The target is a TetR/AcrR family transcriptional regulator from Actinomycetes, and the sequence shown may be one domain of it. Its binding site is mostly helical, mixing nonpolar side chains with polar and charged ones. The binder is a 74-residue minibinder.

Target sequence: MSSQHQESGAESAGAAAGAAPSRALRADAERNRARLVEAARSVFAETGVDSPLENIAERAGVGIATLYRRFPTREELIAATYEAKMAEITDFTEEALHAPDAWTGLRDCIERFCAMQSENRGFSSAVIMALPVPAVVPPHRERLRTNLAALIERAQEEGSLRDDFVLEDITLLMMATGGILRVTREAAPHAWRRLLAYQLEAFRTPGSAGPADPLPTAPTAMQLRRAAEAHRARLRQSPPASSPVG

Starting binder: SSEEKKAGAEFLKDLIFWVNILGLDLSAEDYQALADYAKALLDDDDDDDDEEIDEELEEIYDYLEAMAEYYANQ

Co-folded model of the target and the binder:
């Protein structure tokens, strides 16, 4: 690379004429990009990845031409929402690695992963499947796995997490809570939290737990019956042909 | 049946989500097995099922095949 002076000197005294775009102007442009990405996440979560881009521009407070200048294709905007979400998750797991108490960090990560299944998500399988597959997915997967493994190891070294806990136990928890959620989503949407609370206590090194928090309220028999009825109704129901809710 | 297709699609969508959130390390063979499962759901019943669920399963199948091809060429 023998580039002919990439105008990196824009920060050195600002000798560039025409009031070269200041740091404040570049920061404003980056904040506008961030607003577009956040608006896209919100709109996709509400009405799907096929939502009109005009709705996204309106939500972000910018004109449609500005949106197209920044994101020439829908695919680029979808990829930007995925990257932004994965960066948030990666940052959260990295922050947990540096917390003074690894158990609290790990517990918060597990609770957040399980809760993501229950949310009306701006990050969903539909977003994942709409990505240009080879370019985006593998690096984030590697980083997340590495962070979680390191957090587990630290909690075990600190004596707060049982020595035989493995990363796959988190997968089992998500499978279990997801299974409960599929049945209870409408009539008892928080029922999975009680199961998770029991399981988190079971993962502690025996004798290391502090005072237990009260368990989340149990669902009633009526709520469980309604949940089963709603679940069966959803399996029989065909969504509208153009429905973006998912 | 339509109920089997819907349950299968929900399972596959959950798995796609879990793989991404937890960084699970699936092989090309794993992805191909999941694609084969989606294909079997599409081929299993006659045309008495909901066209919208078939379209959803086709999208899931296409994604899983693309991932299988990607990892097969690593």
């Amino acid at each position: 690379m023998s580039s002919q002076h990439q105008e990196s000197g824009a920060e050195s005294a600002g000798a560039a004429a025409g009031a070269a775009p200041s740091r404040a102007l570049r920061a404003d442009a980056e904040r506008n990009r961030a607003r577009l990405v956040e608006a896209a996440r919100s709109v996709f979560a509400e009405t799907g990845v096929d939502s009109p881009l005009e709705n996204i521009a309106e939500r972000a407070g910018v004109g449609i031409a500005t949106l197209y200048r920044r994101f020439p294709t829908r695919e680029e905007l979808i990829a930007a929402t995925y990257e932004a979400k994965m960066a948030e998750i990666t940052d959260f797991t990295e922050e947990a690695l540096h917390a003074p108490d690894a158990w609290t960090g790990l517990r918060d990560c597990i609770e957040r992963f399980c809760a993501m299944q229950s949310e009306n998500r701006g990050f969903s399988s539909a977003v994942i499947m709409a990505l240009p597959v080879p370019a985006v997915v593998p690096p984030h997967r590697e980083r997340l796995r590495t962070n979680l493994a390191a957090l587990i190891e630290r909690a075990q070294e600190e004596g707060s997490l049982r020595d035989d806990f493995v990363l796959e136990d988190i997968t089992l928890l998500m499978m279990a809570t997801g299974g409960i959620l599929r049945v209870t989503r409408e009539a008892a949407p928080h029922a999975w939290r009680r199961l998770l609370a029991y399981q988190l206590e079971a993962f502690r090194t025996p004798g290391s737990a502090g005072p237990a928090d009260p368990l989340p309220t149990a669902p009633t028999a009526m709520q469980l019956r309604r949940a089963a009825e709603a679940h069966r109704a959803r399996l029989r129901q065909s969504p509208p042909a153009s429905s973006p809710v998912g | 049946s339509s109920e089997e297709k819907k349950a299968g699609a929900e399972f596959l969508k959950d798995l796609i989500f879990w793989v991404n959130i937890l960084g699970l390390d699936l092989s090309a063979e794993d992805y191909q097995a999941l694609a084969d499962y989606a294909k079997a759901l599409l081929d299993d019943d006659d045309d008495d099922d909901d066209e919208e669920i078939d379209e959803e399963l086709e999208e899931i199948y296409d994604y899983l095949e693309a991932m299988a091809e990607y990892y097969a060429n690593q």

The binder sets its first helix against the target's F113, Q117, S125 and M175. The following loop meets the target's R141 and R145, while the third helix covers the target's I128, M129 and V133.

All structures and outcomes here are computed, and only experiments could confirm the predicted effects on binding. Each variant is made from the incumbent, the best design so far, and compared with it. Swaps always name binder residues.

## Position 59

E59S ranks about the same as the starting design, which stays the incumbent. The third-helix glutamate only grazes the target's M129, and the shorter serine makes no lasting contact, so there seems little to lose.

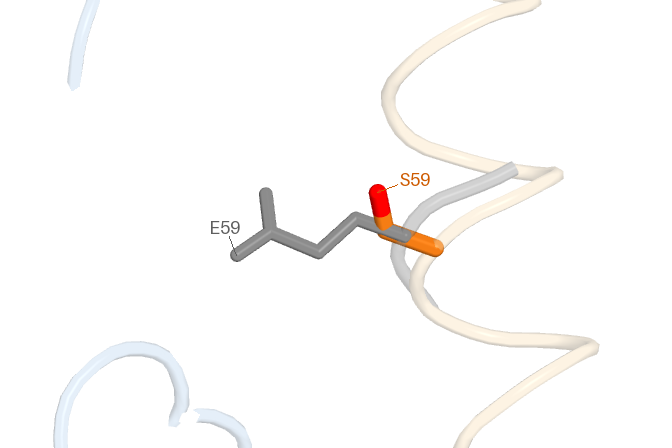
E59S is shown with no target residue near enough to draw; close-ups colour the old side chain gray, the new one orange and target residues blue. Dashes in these pictures mark polar contacts in a single prediction; the description keeps to bonds found in a majority of the models.

## Positions 13 and 24

K13R+L24D ranks worse. In the first helix, arginine rests on the target's S125 as lysine does. In the loop, aspartate trades a backbone hydrogen bond to the target's R141 for a salt bridge with R145, but brings negative charge near the target's E168. Repulsion may outweigh the new pairing, although neither swap is tested alone.

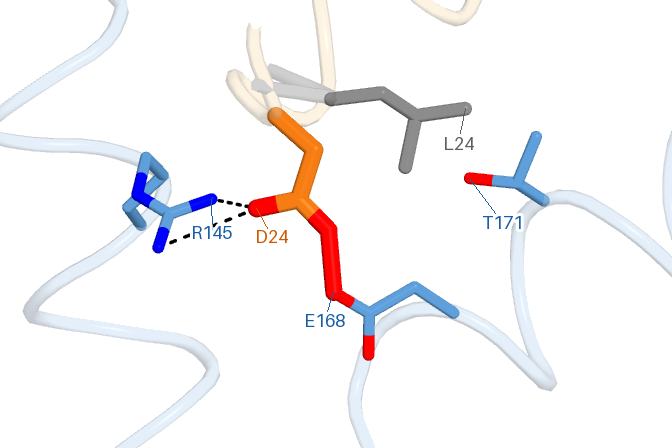
L24D is shown with the target's R145, E168 and T171.

## Positions 52 and 60

E52D+I60V leaves the ranking essentially unchanged. Both swaps shorten third-helix side chains without altering their character. Neither acid at 52 holds a target contact, and valine still reaches the target's M129.

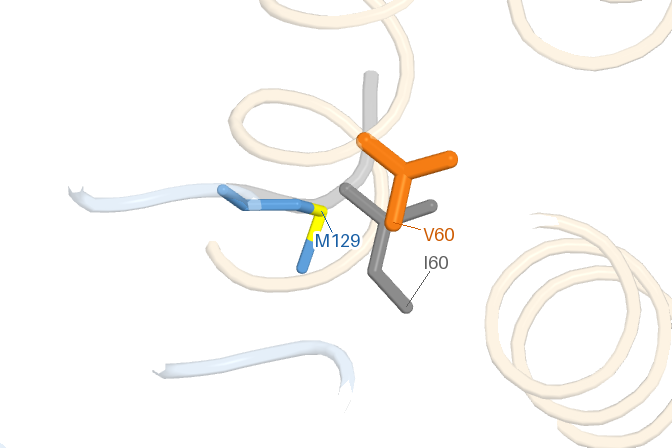
I60V is shown beside the target's M129.

## Positions 23 and 60

The variant G23L+I60Q ranks worse. Leucine leans on the target's R145, which the loop glycine only brushes, and glutamine stays against M129. However, the binder's N20 loses its hydrogen bond to the target's Y82, and binder I21 leaves target F113. Replacing a flexible glycine could strain the loop, or the polar glutamine could suit methionine poorly.

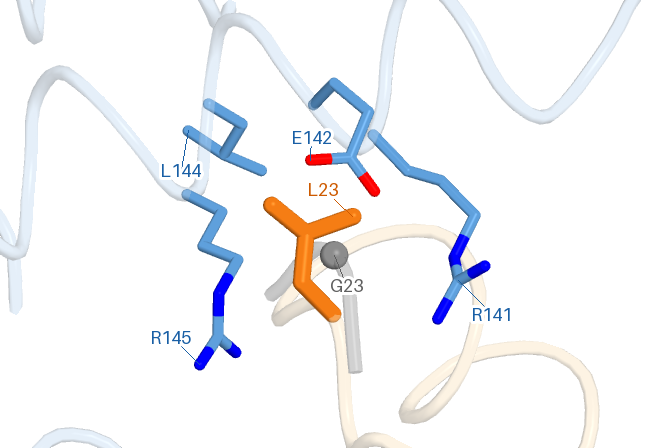
G23L is shown with the target's R141, E142, L144 and R145.

## Position 24

L24I ranks better and becomes the incumbent. Isoleucine keeps the backbone hydrogen bond to the target's R141 and adds packing against L167 and E168, suggesting that branching nearer the backbone fits this spot. The first helix also adjusts: binder E10 pairs with target R182, and binder D14 and L15 reach target M175, though binder I16 and W18 give up some contacts.

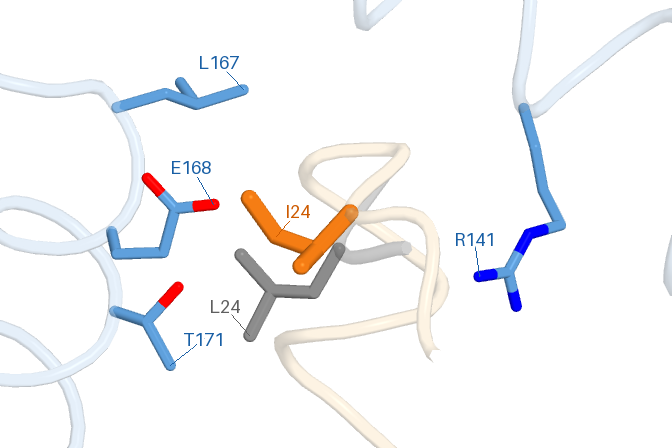
L24I is shown with the target's R141, L167, E168 and T171.

## Positions 6 and 52

With K6E+E52D, the design ranks level with the incumbent. The first-helix lysine's hydrogen bond to the backbone of the target's L235 gives way to a glancing contact, and position 52 loses its faint touch on the target's S238 and P239. These peripheral contacts appear dispensable.

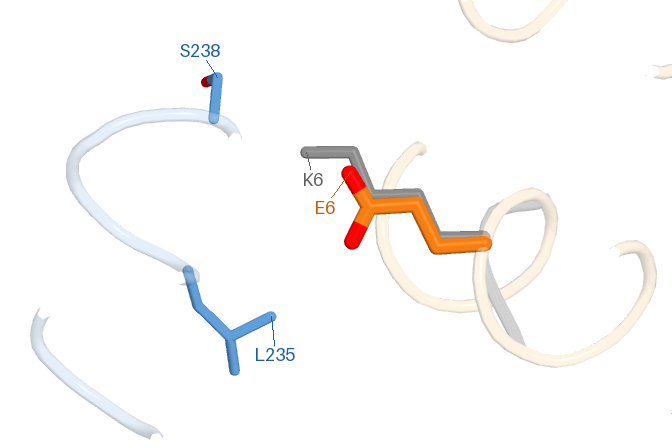
K6E is shown with the target's L235 and S238.

## Positions 18 and 24

W18R+I24N ranks worse. The first-helix tryptophan lies against the target's F113, Q117 and M174, whereas arginine lies on M174 and M175. Asparagine loses both the packing and the backbone bond of I24, and the binder shifts in the site. Both swaps make a largely nonpolar contact polar, so either could be responsible.

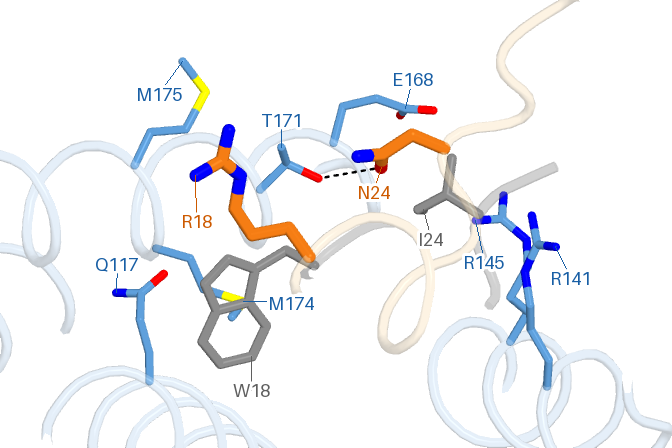
W18R+I24N is shown with the target's Q117, R141, R145, E168, T171, M174 and M175.

## Positions 22 and 26

L22K+L26I ranks far worse, and the binder can no longer be placed reliably. In the incumbent, L22 ends the first helix in a pocket formed by the target's F113, L148, I170 and T171, while the loop's L26 has no persistent target contact. Burying a charge in that pocket is the likelier cause, though the loop swap may contribute.

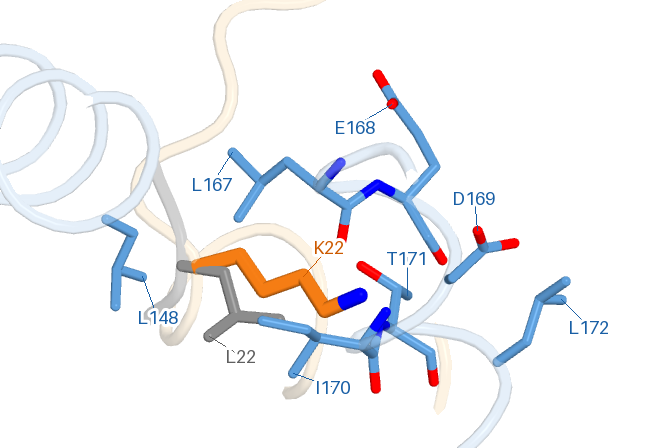
L22K, overlaid on the incumbent's pose, is shown with the target's L148 and L167 through L172.

## Positions 6 and 52 again

K6R+E52D ranks neither better nor worse. Arginine gives up the lysine's bond to the target's L235, and both new residues settle against the target's P239. This edge of the interface seems to accept either charge at position 6.

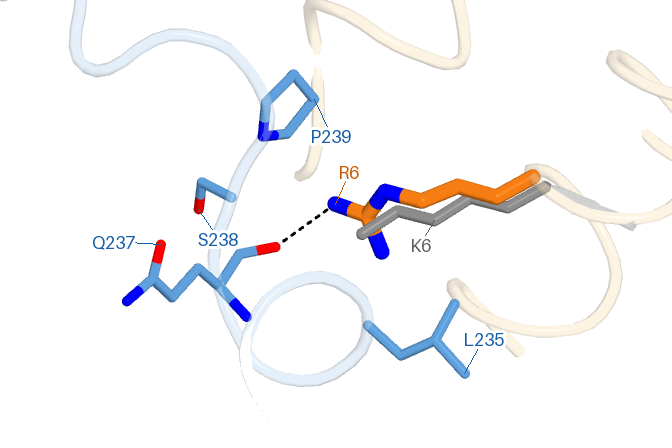
K6R is shown with the target's L235, Q237, S238 and P239.

## Position 22

L22F ranks on a par with the incumbent, which is retained. Phenylalanine keeps the leucine's pocket contacts and extends to the target's M174. Meanwhile, a backbone hydrogen bond to target R141 passes from binder I24 to N20. The pocket apparently accommodates a larger nonpolar group without rewarding it.

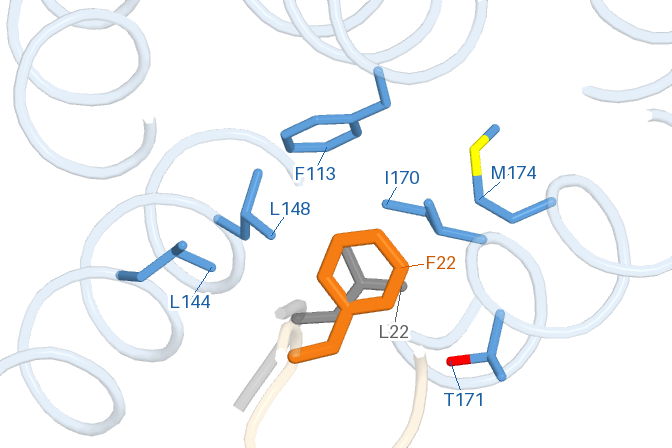
L22F is shown with the target's F113, L144, L148, I170, T171 and M174.

## Position 21

I21Y ranks worse. The first-helix isoleucine touches the target's I89, F113 and F123, while tyrosine keeps I89 and turns toward Y82, K85, M86, S124 and I128. Despite that wider reach, the binder's F11, D14 and L15 all leave the target's M175. In this background, the ring may fit only by displacing the helix.

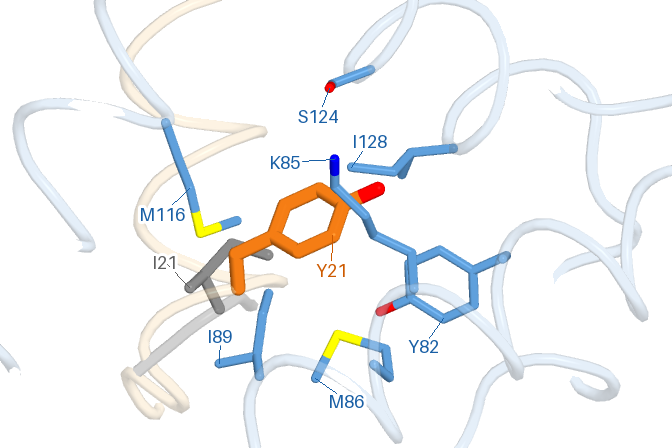
I21Y is shown with the target's Y82, K85, M86, I89, M116, S124 and I128.

## Position 21 again

The swap I21F also ranks worse. Phenylalanine keeps the target's I89 and F113 but loses F123. The binder's E10 lets go of target R182, and its W18 of target F113, again suggesting that a ring here disturbs the helix as it currently sits.

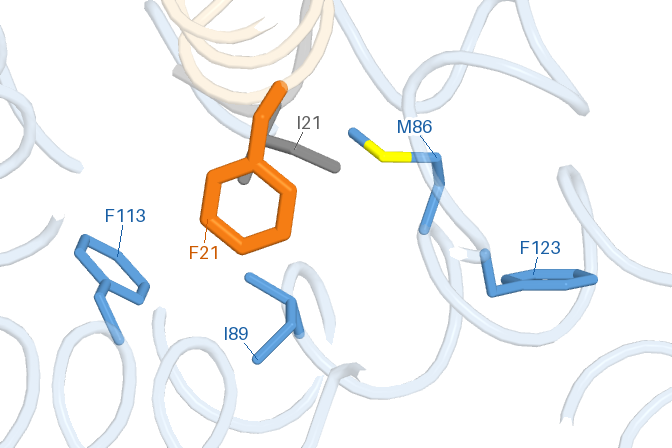
I21F is shown with the target's M86, I89, F113 and F123.

## Position 17

F17T ranks better and takes over as incumbent. One helical turn from position 21, phenylalanine lies across the target's F123, S124 and S125. Threonine keeps F123 and hydrogen bonds to the backbone of S125. A small hydroxyl-bearing residue plausibly suits this serine-lined stretch, satisfying a backbone group while taking less room.

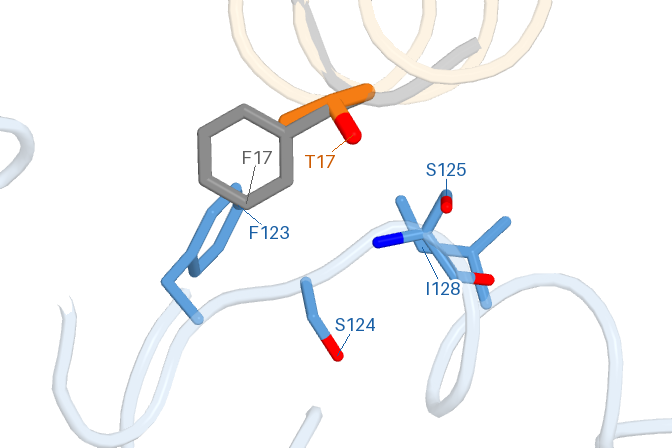
F17T is shown with the target's F123, S124, S125 and I128.

## Positions 11 and 21

F11M+I21Y ranks better, and both swaps are carried forward. Methionine in the first helix rests on the target's M175, as phenylalanine does. Tyrosine reaches the target's K85, M86, I89 and I128 and hydrogen bonds to S124, while binder D14 and W18 gain hydrogen bonds to target Q117. Since I21Y ranks worse alongside F17, the smaller T17 may have made room for it, but a contribution from F11M cannot be separated out.

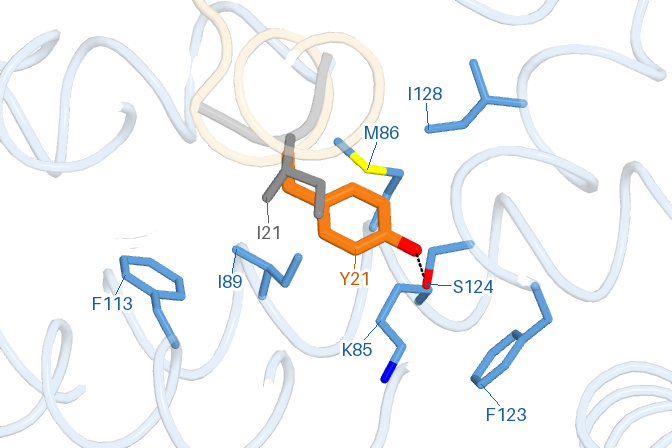
I21Y is shown with the target's K85, M86, I89, F113, F123, S124 and I128.

## Positions 17 and 59

T17F+E59K ranks far worse. Phenylalanine forfeits the hydrogen bond to the target's S125 backbone and spreads toward Q117 and M174, while lysine scarcely reaches M129. The binder's E10 and M11 lose the target's R182 and M175, respectively. Crowding between binder F17 and Y21 would agree with the earlier variants, although E59K is not tested alone.

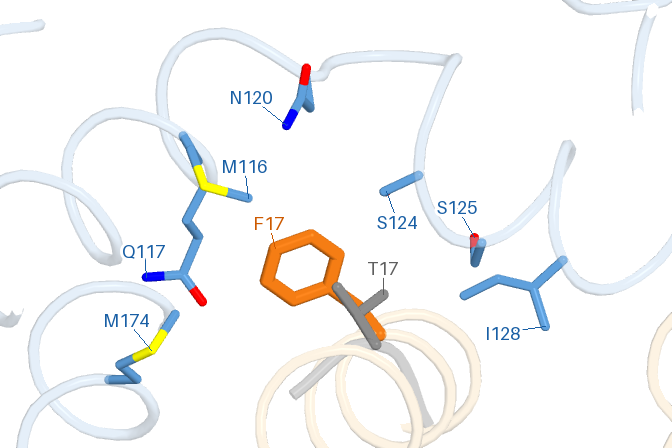
T17F is shown with the target's M116, Q117, N120, S124, S125, I128 and M174.

## Positions 53 and 59

I53L+E59I makes no clear difference to the ranking. In the third helix, position 53 stays clear of the target, and isoleucine at 59 lies on the target's M129 as glutamate does. A more nonpolar contact there brings no evident benefit.

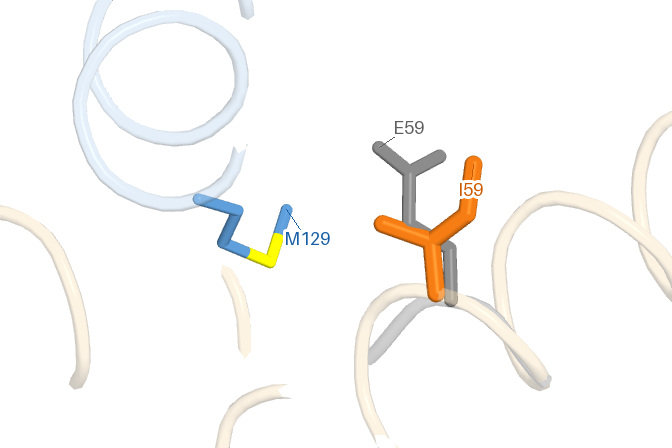
E59I is shown beside the target's M129.

## Position 15

L15F ranks much like the incumbent, which stays in place. The first-helix ring keeps the leucine's contact with the target's M175 and adds T171, while binder I16 loses target I128. The gain and loss may offset each other.

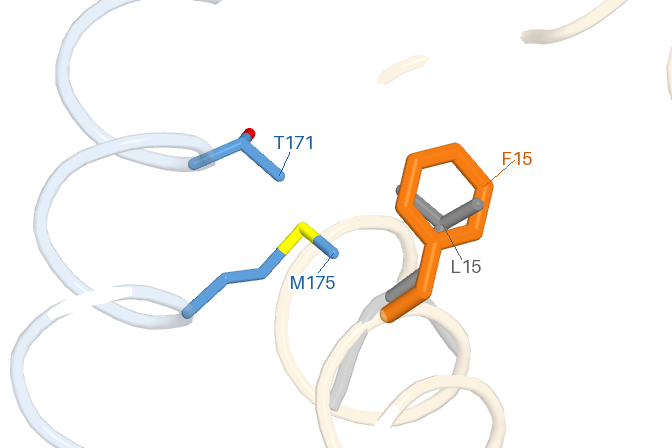
L15F is shown with the target's T171 and M175.

## What the target wants

The best design carries F11M+F17T+I21Y+L24I. It ranks far better than the start, and its interface is predicted with confidence.

Final binder: SSEEKKAGAEMLKDLITWVNYLGIDLSAEDYQALADYAKALLDDDDDDDDEEIDEELEEIYDYLEAMAEYYANQ

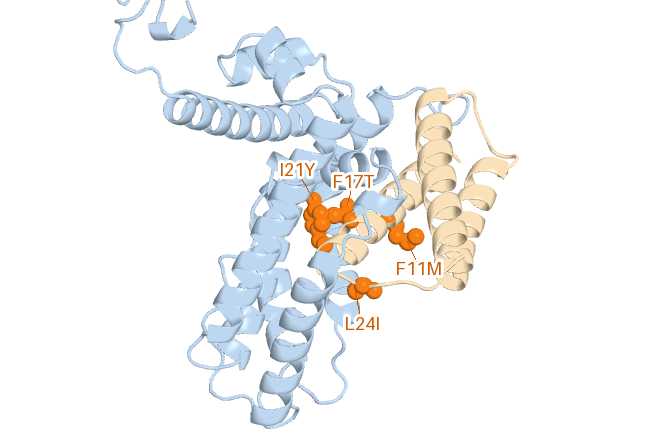
The final complex shows the target in pale blue, the binder in pale orange and the changed side chains as orange spheres.

The predictions favor an interface carried by the binder's first helix and following loop. They favor leucine or phenylalanine at 22, in the target's F113 and I170 pocket, and isoleucine at 24 against the target's L167 and E168. Small, polar threonine at 17 suits the target's S125 backbone, and tyrosine at 21 is favored in the company of T17 and M11. The best model also keeps binder W18 against target F113 and Q117, nonpolar residues at 11 and 15 on target M175, and acids at 10 and 14 paired with target R182.

Binder positions 6, 52, 53 and 59 appear more tolerant, and the third helix's contact with target M129 accepts isoleucine or valine at 60. The predictions discourage a ring at 21 alongside phenylalanine at 17. With less certainty, because these swaps come in pairs, they also discourage charge at 18 or 22, polar residues at 24, and leucine in place of the loop's G23.